The target was the transcription antitermination protein from Halobacteriales, and the sequence used may be only one domain of it. The binder was a nanobody of 113 residues, and both chains are numbered sequentially as shown.

Target sequence: MNAADFLDGIRQEQQTELSRLGSSKSLYADTEGEMEEDAVLAAVADVFYHADSIFEDWADDADGAAADLLADAADLAGEQYGTVAGELDDHEPGDPSPLAEYLQGLDTDPERVAGVLGWALVVDNKIGQAVGFFVGQASPGTASTFRDVRGTVESLVDDAPDVLVDVCDSSDDEELAHDAAVGTVQAAYDDYFDTLEDLGVNPKPVC

Starting nanobody: QVQLVESGGGLVQPGRSLRLSCAASGYTVSSRTNAWYRQAPGKQRELVASIYFDGRTNYADSVKGRFTISRDNGKNTVYLQMNSLKPEDTAVYYCNVEPYDYWGQGTQVTVSS

The predicted pose of the binder on its target:
Amino acid sequence: MNAADFLDGIRQEQQTELSRLGSSKSLYADTEGEMEEDAVLAAVADVFYHADSIFEDWADDADGAAADLLADAADLAGEQYGTVAGELDDHEPGDPSPLAEYLQGLDTDPERVAGVLGWALVVDNKIGQAVGFFVGQASPGTASTFRDVRGTVESLVDDAPDVLVDVCDSSDDEELAHDAAVGTVQAAYDDYFDTLEDLGVNPKPVC
Amino acid sequence: QVQLVESGGGLVQPGRSLRLSCAASGYTVSSRTNAWYRQAPGKQRELVASIYFDGRTNYADSVKGRFTISRDNGKNTVYLQMNSLKPEDTAVYYCNVEPYDYWGQGTQVTVSS
């Protein structure tokens, strides 16, 4: 397994899904059509809140390089939750999203490290759209905050593939890792698809 | 290249059944979300049923309990079993795969006495 080839393969296979998850329609779906500053903040805070809990549990179960990455991911999620929720007066986290529920079902270290990669790819795209939203709202301080948040998430995209090289001992492990990364992106995309259909918005650019 | 070919439409009486097929090529049906849509004359295309990559299914309220989406991974084919058909089910039915933007000619379903 080559770390860069694994990452590039996931990005190429999932490029359309990831692009749409970074679109204004994705933010519209995440806010259930609200498209207001507090709704965007709450939606992003929830992403980090649930990831923090999941990654902490995984880190407790893992060993070696996997445990180190999962602990770093948990610390990142907890810190970024505090940063984003700190912009809100009173935040009550919602129920786990379909993305969070999919992650909760991953069991092995190859699956979980790949789940962190898939999560980071999804969140990187969503935060990129949030930056654009706050620029459009003339909120440069919040846009700058979200650029910083995005940069920390990108560190997981950079680090997770190297850890996968260490934790995958067989072609079966590599297949589990591939399926978990793809499945994580697909779970997020399916939620995007379902939510937009429920809101009466076409998830594709065709009539 | 992704290709989707719908078949199995026809003229049937109310209360009867039809099974639509969608032969897929260029991707593996179990790796993506597949869906059936329909478009009645003068109406917007609407989602009828989805089968997600993990096997979960979802249905429009108007067809719940009457329609079943399924897939056969060995034949790379998606199905829509349509039971207890009503005149309001009359439409052109299209299969689709997320996230791609391909629409074929569809298959006509007409439910009439």

The starting nanobody sat across a group of target helices, with its third loop (CDR3) reaching the target's Lys204. In the first loop (CDR1), Arg32 and Thr33 met the target's Glu13, Glu17 and Asp190. In the second (CDR2), Phe53 packed against Tyr102, Gly183 and Gln186, beside Tyr52. Leu47, from the framework, lay on Phe193 and Glu197. Structures and binding effects alike were computed predictions; no experimental measurements were used.

Each step tried one or more replacements on the incumbent, the best design so far.

The first step put tyrosine in place of Thr33, a CDR1 residue that hydrogen-bonded to the target's Asp190. Predicted affinity was lower, so the starting design remained the incumbent. The model gave no reliable placement for Tyr33. Tyrosine is much bulkier than threonine, and may have fitted poorly in the same space.

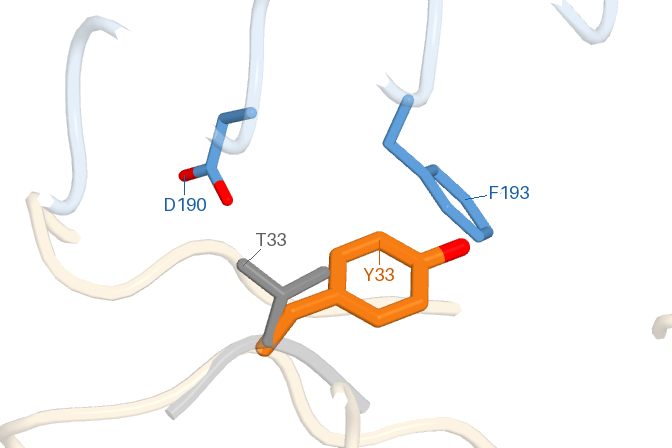
Tyrosine in place of the binder's Thr33, with the target's Asp190 and Phe193 drawn; the old side chain is gray, the new one orange and the target blue. In every panel, a dashed line is a polar contact in that particular model; the text follows the consensus of the predictions, so the two can differ.

The next step made three replacements: lysine in place of Arg32, phenylalanine in place of Tyr52 and phenylalanine in place of Tyr100. Arg32 had bonded to the backbone of Glu13 and formed a salt bridge with Glu17; Tyr52 had packed on Asp190 and Asp194 and hydrogen-bonded to Asp194; Tyr100 had offered a backbone hydrogen bond to Lys204. Together they were predicted to stabilize the complex, and all three were carried forward. Lys32 kept the salt bridge to Glu17, and Phe52 added packing on Phe193 but lost the hydrogen bond. Phe100 only grazed Thr16 and Lys204. These contacts do not clearly explain the gain, nor show which replacement earned it.

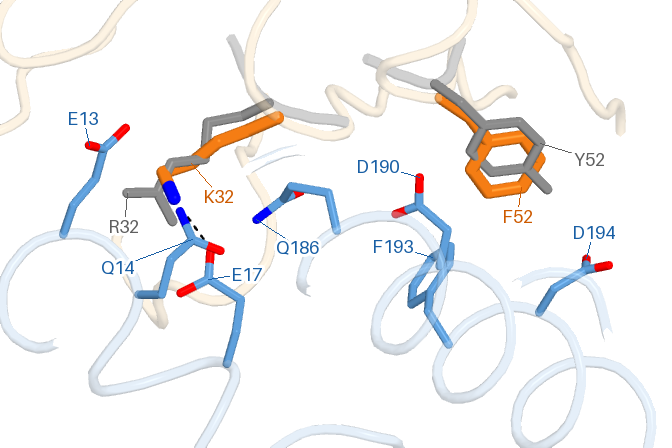
Phenylalanine in place of Tyr52 and lysine in place of Arg32, with the target's Glu13, Gln14, Glu17, Gln186, Asp190, Phe193 and Asp194.

Three more replacements followed: leucine in place of Phe52, glycine in place of Asn96 and glutamine in place of Pro99. Phe52 packed on Asp190, Phe193 and Asp194, and Asn96 hydrogen-bonded to Lys204. Pro99 packed on Thr16, Glu17 and Tyr189, with a backbone hydrogen bond to Arg20. The predicted effect was strongly negative, and the incumbent stood. None of the new residues could be placed with confidence. Glycine has no side chain with which to replace asparagine's polar contact, which may be part of the cause.

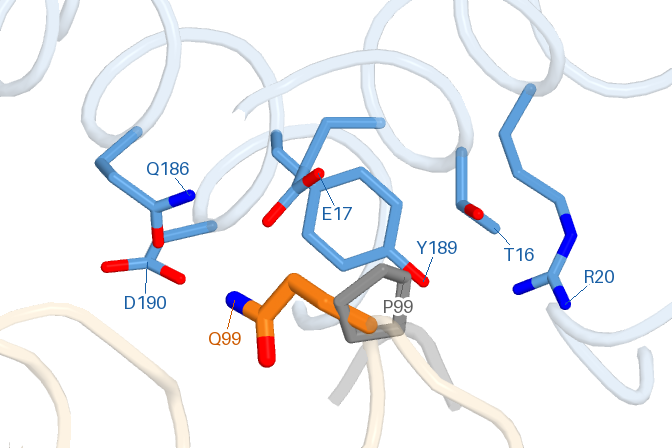
Glutamine in place of Pro99, laid onto the earlier design's pose, with the target's Thr16, Glu17, Arg20, Gln186, Tyr189 and Asp190.

The fourth step tested tryptophan in place of Asp101, a CDR3 residue lying against the target's Lys204. Predicted affinity was much lower, and Asp101 was kept. The modelled position of Trp101 was not dependable. The replacement removed a negative charge beside a positively charged lysine and added considerable bulk; either could plausibly have hurt.

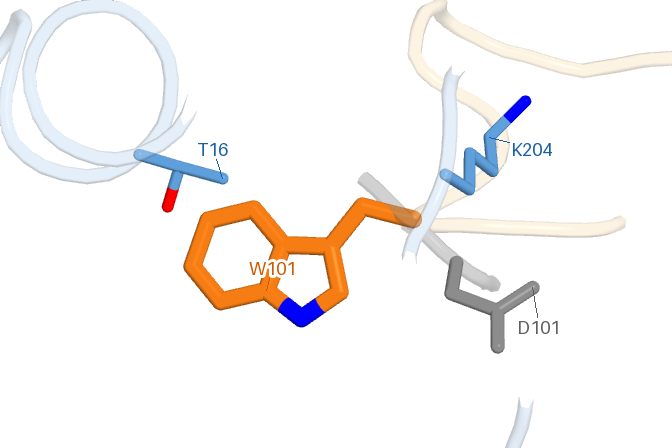
Tryptophan in place of Asp101, laid onto the earlier design's pose, with the target's Thr16 and Lys204.

Next came arginine in place of Glu98, again in CDR3. Glu98 had hydrogen-bonded to Tyr189, packed on Tyr189 and Phe193, and formed a salt bridge with Lys204. This lone replacement was predicted to stabilize the complex by a large margin, and it joined the incumbent. Arg98 formed salt bridges with Asp190 and Asp194 and packed on Asp190 and Phe193. Elsewhere, Ser31 gained a hydrogen bond to Glu13 and Lys32 packed on Gln186, while Leu47 and Phe52 lost some packing. The likely reason is charge: a positive side chain suits two aspartates better than a negative one.

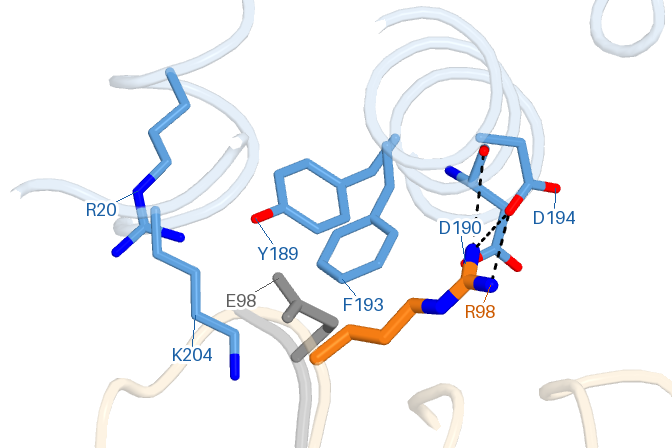
Arginine in place of Glu98, with the target's Arg20, Tyr189, Asp190, Phe193, Asp194 and Lys204.

The sixth step combined isoleucine in place of Lys32, aspartate in place of Asn96 and leucine in place of Phe100. Lys32 now made salt bridges with Glu13 and Glu17, bonded to the backbone of Glu13 and packed on Gln186. Asn96 hydrogen-bonded to Lys204, as did the backbone of Phe100. The group was predicted to destabilize the complex severely, so none of it was kept. Asp96 formed a salt bridge with Lys204 and Leu100 kept the backbone bond, but Ile32 retained only the packing on Gln186. The pose also shifted, losing contacts from Ser31, Phe52 and Pro99. Isoleucine cannot pair with the two glutamates, a probable contributor.

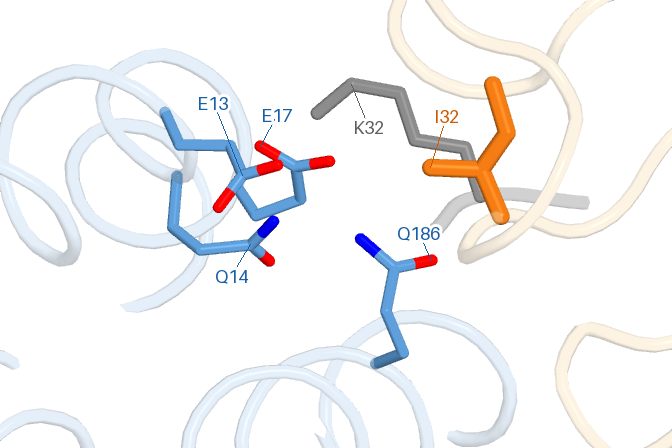
Isoleucine in place of Lys32, with the target's Glu13, Gln14, Glu17 and Gln186.

Four replacements came next: histidine in place of Ser31, tyrosine in place of Phe52, asparagine in place of Pro99 and methionine in place of Phe100. Ser31 hydrogen-bonded to Glu13 and, through its backbone, to Gln186; Phe52 packed on Asp190. Pro99 packed on Thr16, Glu17 and Tyr189 and bonded to Arg20 through its backbone, while Phe100 used its backbone to reach Lys204. Predicted affinity was higher, and all four entered the incumbent. His31 kept the bond to Glu13 and packed on Glu13 and Val182. Tyr52 packed on both Asp190 and Asp194 and hydrogen-bonded to Asp194. Asn99 touched only Thr16, Met100 kept its backbone bond, and Arg98 gained packing on Tyr189 and backbone bonds to Arg20 and Tyr189. The fuller contacts of His31 and Tyr52 may have helped, but the effects were not separated.

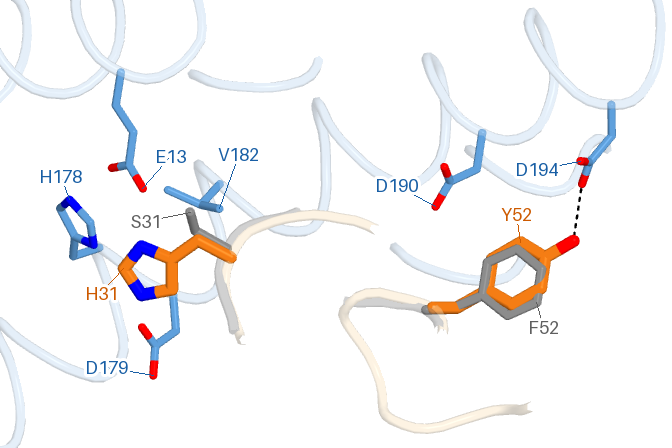
Histidine in place of Ser31 and tyrosine in place of Phe52, with the target's Glu13, His178, Asp179, Val182, Asp190 and Asp194.

The eighth step set isoleucine in place of Val97, isoleucine in place of Arg98 and arginine in place of Met100. Val97 merely brushed Lys204, Arg98 held its salt bridges to Asp190 and Asp194, and Met100 kept its backbone bond to Lys204. The predicted effect was heavily negative, and the incumbent was unchanged. No trustworthy contacts emerged for the three new residues. Uncharged isoleucine could not have paired with the aspartates as Arg98 did, which probably mattered.

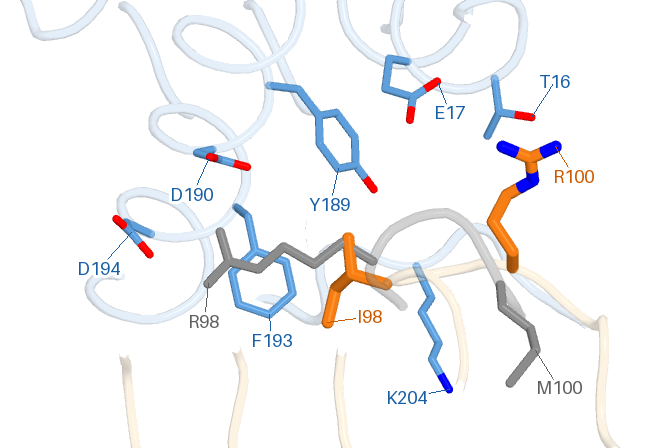
Isoleucine in place of Arg98 and arginine in place of Met100, with the target's Thr16, Glu17, Tyr189, Asp190, Phe193, Asp194 and Lys204.

CDR3 was changed again, with leucine in place of Arg98, arginine in place of Asn99 and glutamine in place of Asp101. Besides the contacts of Arg98, this touched Asn99's packing on Thr16 and a salt bridge between Asp101 and the target's Arg20. Predicted affinity fell sharply, and the three were dropped. Their placements were too uncertain to read. Leucine and glutamine are both uncharged, so the loss of two sets of charge pairs is a reasonable suspect.

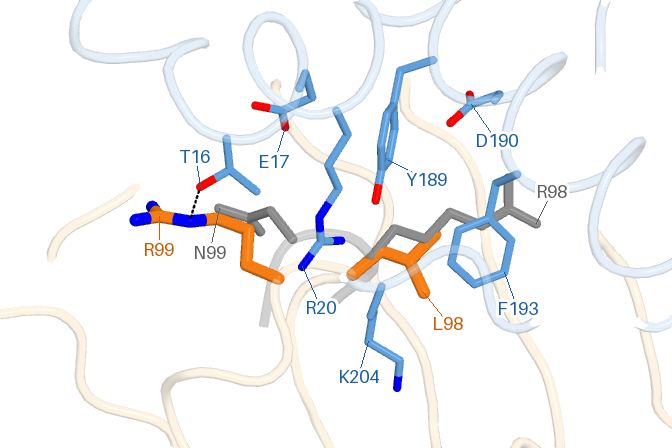
Leucine in place of Arg98 and arginine in place of Asn99, with the target's Thr16, Glu17, Arg20, Tyr189, Asp190, Phe193 and Lys204.

A single replacement followed: leucine in place of Phe53, the CDR2 residue packed on Tyr102, Gly183, Gln186 and Ala187. It was predicted to destabilize the complex greatly, and Phe53 stayed. Leu53 packed on Gln186 alone. Leucine is smaller and lacks an aromatic ring, so it probably covered too little of this surface.

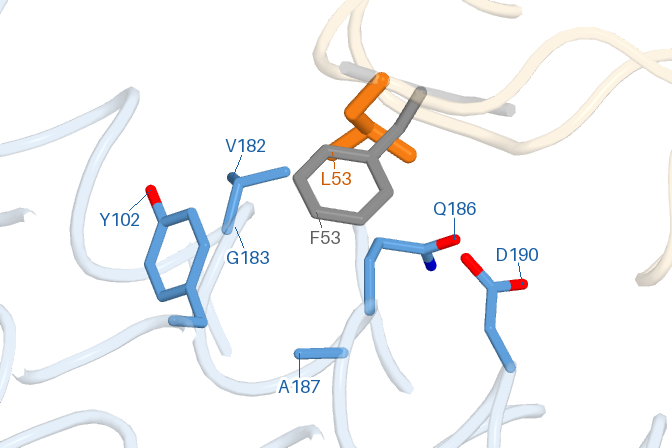
Leucine in place of Phe53, with the target's Tyr102, Val182, Gly183, Gln186, Ala187 and Asp190.

The eleventh step joined glutamate in place of Lys32, arginine in place of Thr33, tryptophan in place of Met100 and glutamate in place of Asp101. The old residues supplied, in turn, the salt bridge to Glu17, the hydrogen bond to Asp190, the backbone bond to Lys204 and the salt bridge to Arg20. Predicted affinity was far lower, leaving the incumbent in place. The model could not settle where the new side chains belonged. Glu32 would have brought negative charge towards Glu13 and Glu17, a likely source of repulsion.

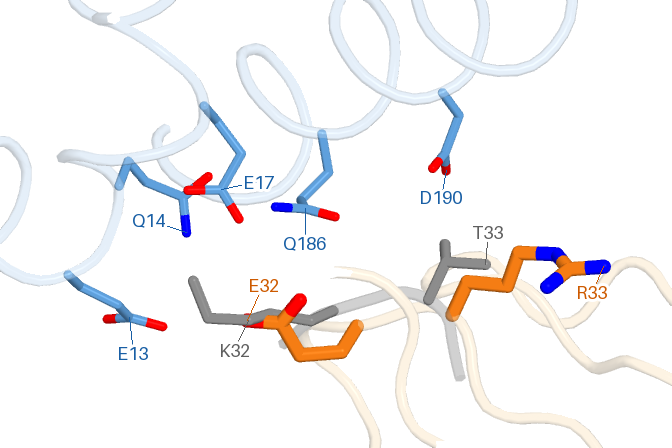
Glutamate in place of Lys32 and arginine in place of Thr33, with the target's Glu13, Gln14, Glu17, Gln186 and Asp190.

Glutamate in place of Lys32 was then tried alongside glutamate in place of Arg98 and asparagine in place of Asp101. At stake were the salt bridges of Lys32 to Glu17, of Arg98 to Asp190 and Asp194, and of Asp101 to Arg20. The predicted effect was again strongly negative, and nothing was carried forward. The nanobody took up a different pose, in which Glu32 made a salt bridge with Lys25, packed on Pro205 and bonded to the backbone of Val206. Glu98 met Ser23, Ser24 and Gln129, while Asn101 had no steady contact. Reversing two positive charges probably made the original acidic site unfavorable.

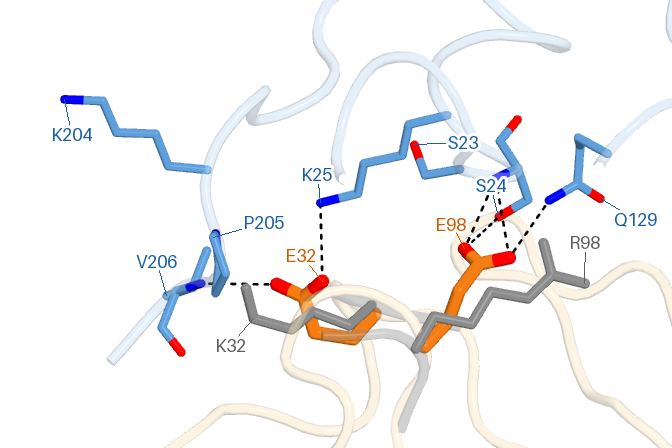
Glutamate in place of Arg98 and of Lys32, with the old binder laid onto the new pose and the target's Ser23, Ser24, Lys25, Gln129, Lys204, Pro205 and Val206.

The next set was serine in place of His31, arginine in place of Lys32 and glycine in place of Met100. His31 bonded to Glu13 and packed on Glu13 and Val182; Lys32 and Met100 made the contacts already described. Predicted affinity was lower, though not drastically, and the incumbent held. Arg32 preserved the bonds to Glu13 and Glu17, and Gly100 preserved the backbone bond to Lys204. Ser31, however, made only slight contact with Glu13, Val182 and Gln186. Tyr37 gained a hydrogen bond to Glu197 and Asn99 packed on Glu17, but Arg98 lost its packing on Tyr189. Serine's smaller size may account for part of the drop.

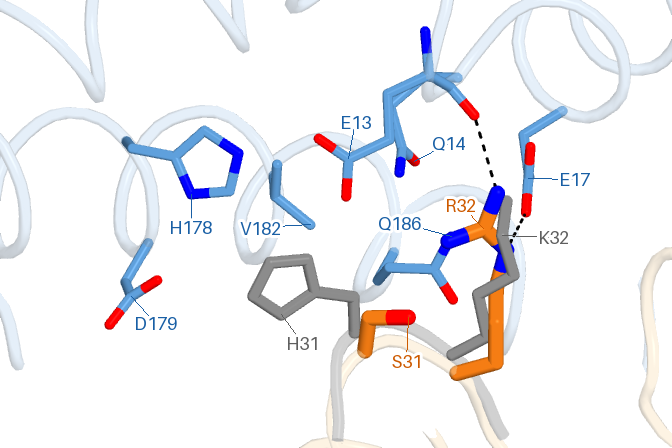
Arginine in place of Lys32 and serine in place of His31, with the target's Glu13, Gln14, Glu17, His178, Asp179, Val182 and Gln186.

Four replacements were then made together: leucine in place of Lys32, phenylalanine in place of Tyr52, leucine in place of Phe53 and arginine in place of Asn99. They altered the charged contacts of Lys32, Tyr52's bond to Asp194, Phe53's broad packing and Asn99's contact with Thr16. The group was predicted to destabilize the complex strongly and was set aside. No new contact could be assigned securely. Loss of Phe53 fits the earlier single replacement by leucine, though the other three changes may also have contributed.

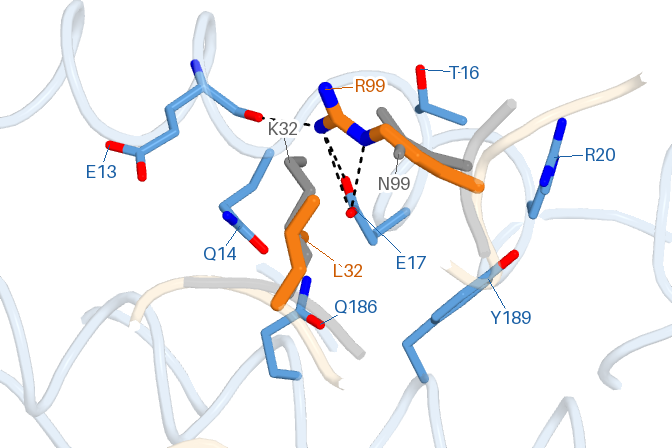
Arginine in place of Asn99 and leucine in place of Lys32, with the target's Glu13, Gln14, Thr16, Glu17, Arg20, Gln186 and Tyr189.

Another step brought asparagine in place of Phe53, threonine in place of Arg98, histidine in place of Asn99 and glutamate in place of Asp101. These positions provided the packing around Tyr102, the salt bridges to Asp190 and Asp194, the touch on Thr16 and the salt bridge to Arg20. Predicted affinity was much lower, and the incumbent survived intact. The modelled interface was too unsure to assign contacts. Threonine carries no charge to pair with the aspartates, one probable cause among several.

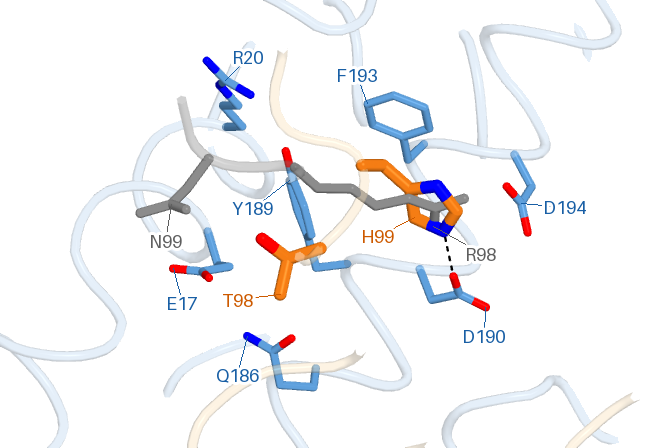
Threonine in place of Arg98 and histidine in place of Asn99, with the target's Glu17, Arg20, Gln186, Tyr189, Asp190, Phe193 and Asp194.

The best design overall was therefore the one reached with His31, Tyr52, Asn99 and Met100, which also carried Lys32 and Arg98. Its predicted affinity was far higher than that of the starting nanobody, and its interface was modelled with confidence.

Final nanobody: QVQLVESGGGLVQPGRSLRLSCAASGYTVSHKTNAWYRQAPGKQRELVASIYFDGRTNYADSVKGRFTISRDNGKNTVYLQMNSLKPEDTAVYYCNVRNMDYWGQGTQVTVSS

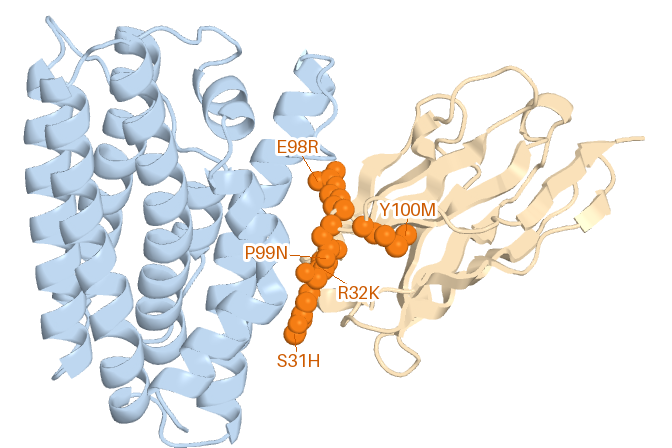
The whole final complex, with the target pale blue, the binder pale orange and the side chains that differ from the start as orange spheres.

What this target wants, as far as the predictions go, is a binder that matches its charges and fills its helical surface. The clearest lesson is at position 98: arginine alone brought a large gain over glutamate beside Asp190 and Asp194, and every group that removed it fared far worse. Position 53 favored phenylalanine, since leucine alone was strongly unfavorable. Position 101 favored aspartate, near Lys204 and Arg20; tryptophan alone was poor there, and other substitutes failed only within groups. Threonine at 33 was preferred to the bulkier tyrosine.

The remaining lessons are less certain because edits came together. Position 32 seems to want a positive charge near Glu13 and Glu17: lysine and arginine both kept the salt bridge to Glu17, whereas groups with isoleucine, leucine or glutamate did badly. Histidine at 31 and asparagine at 96 look useful, but neither was isolated. At 52, phenylalanine and tyrosine each appeared in a group that improved, so the choice remains open. Position 99 gave no clear rule, and position 100 touched Lys204 mainly through its backbone, which leaves its best side chain unresolved. The predictions favor avoiding negative charge at 32 and 98, and avoiding the loss of the aromatic ring at 53.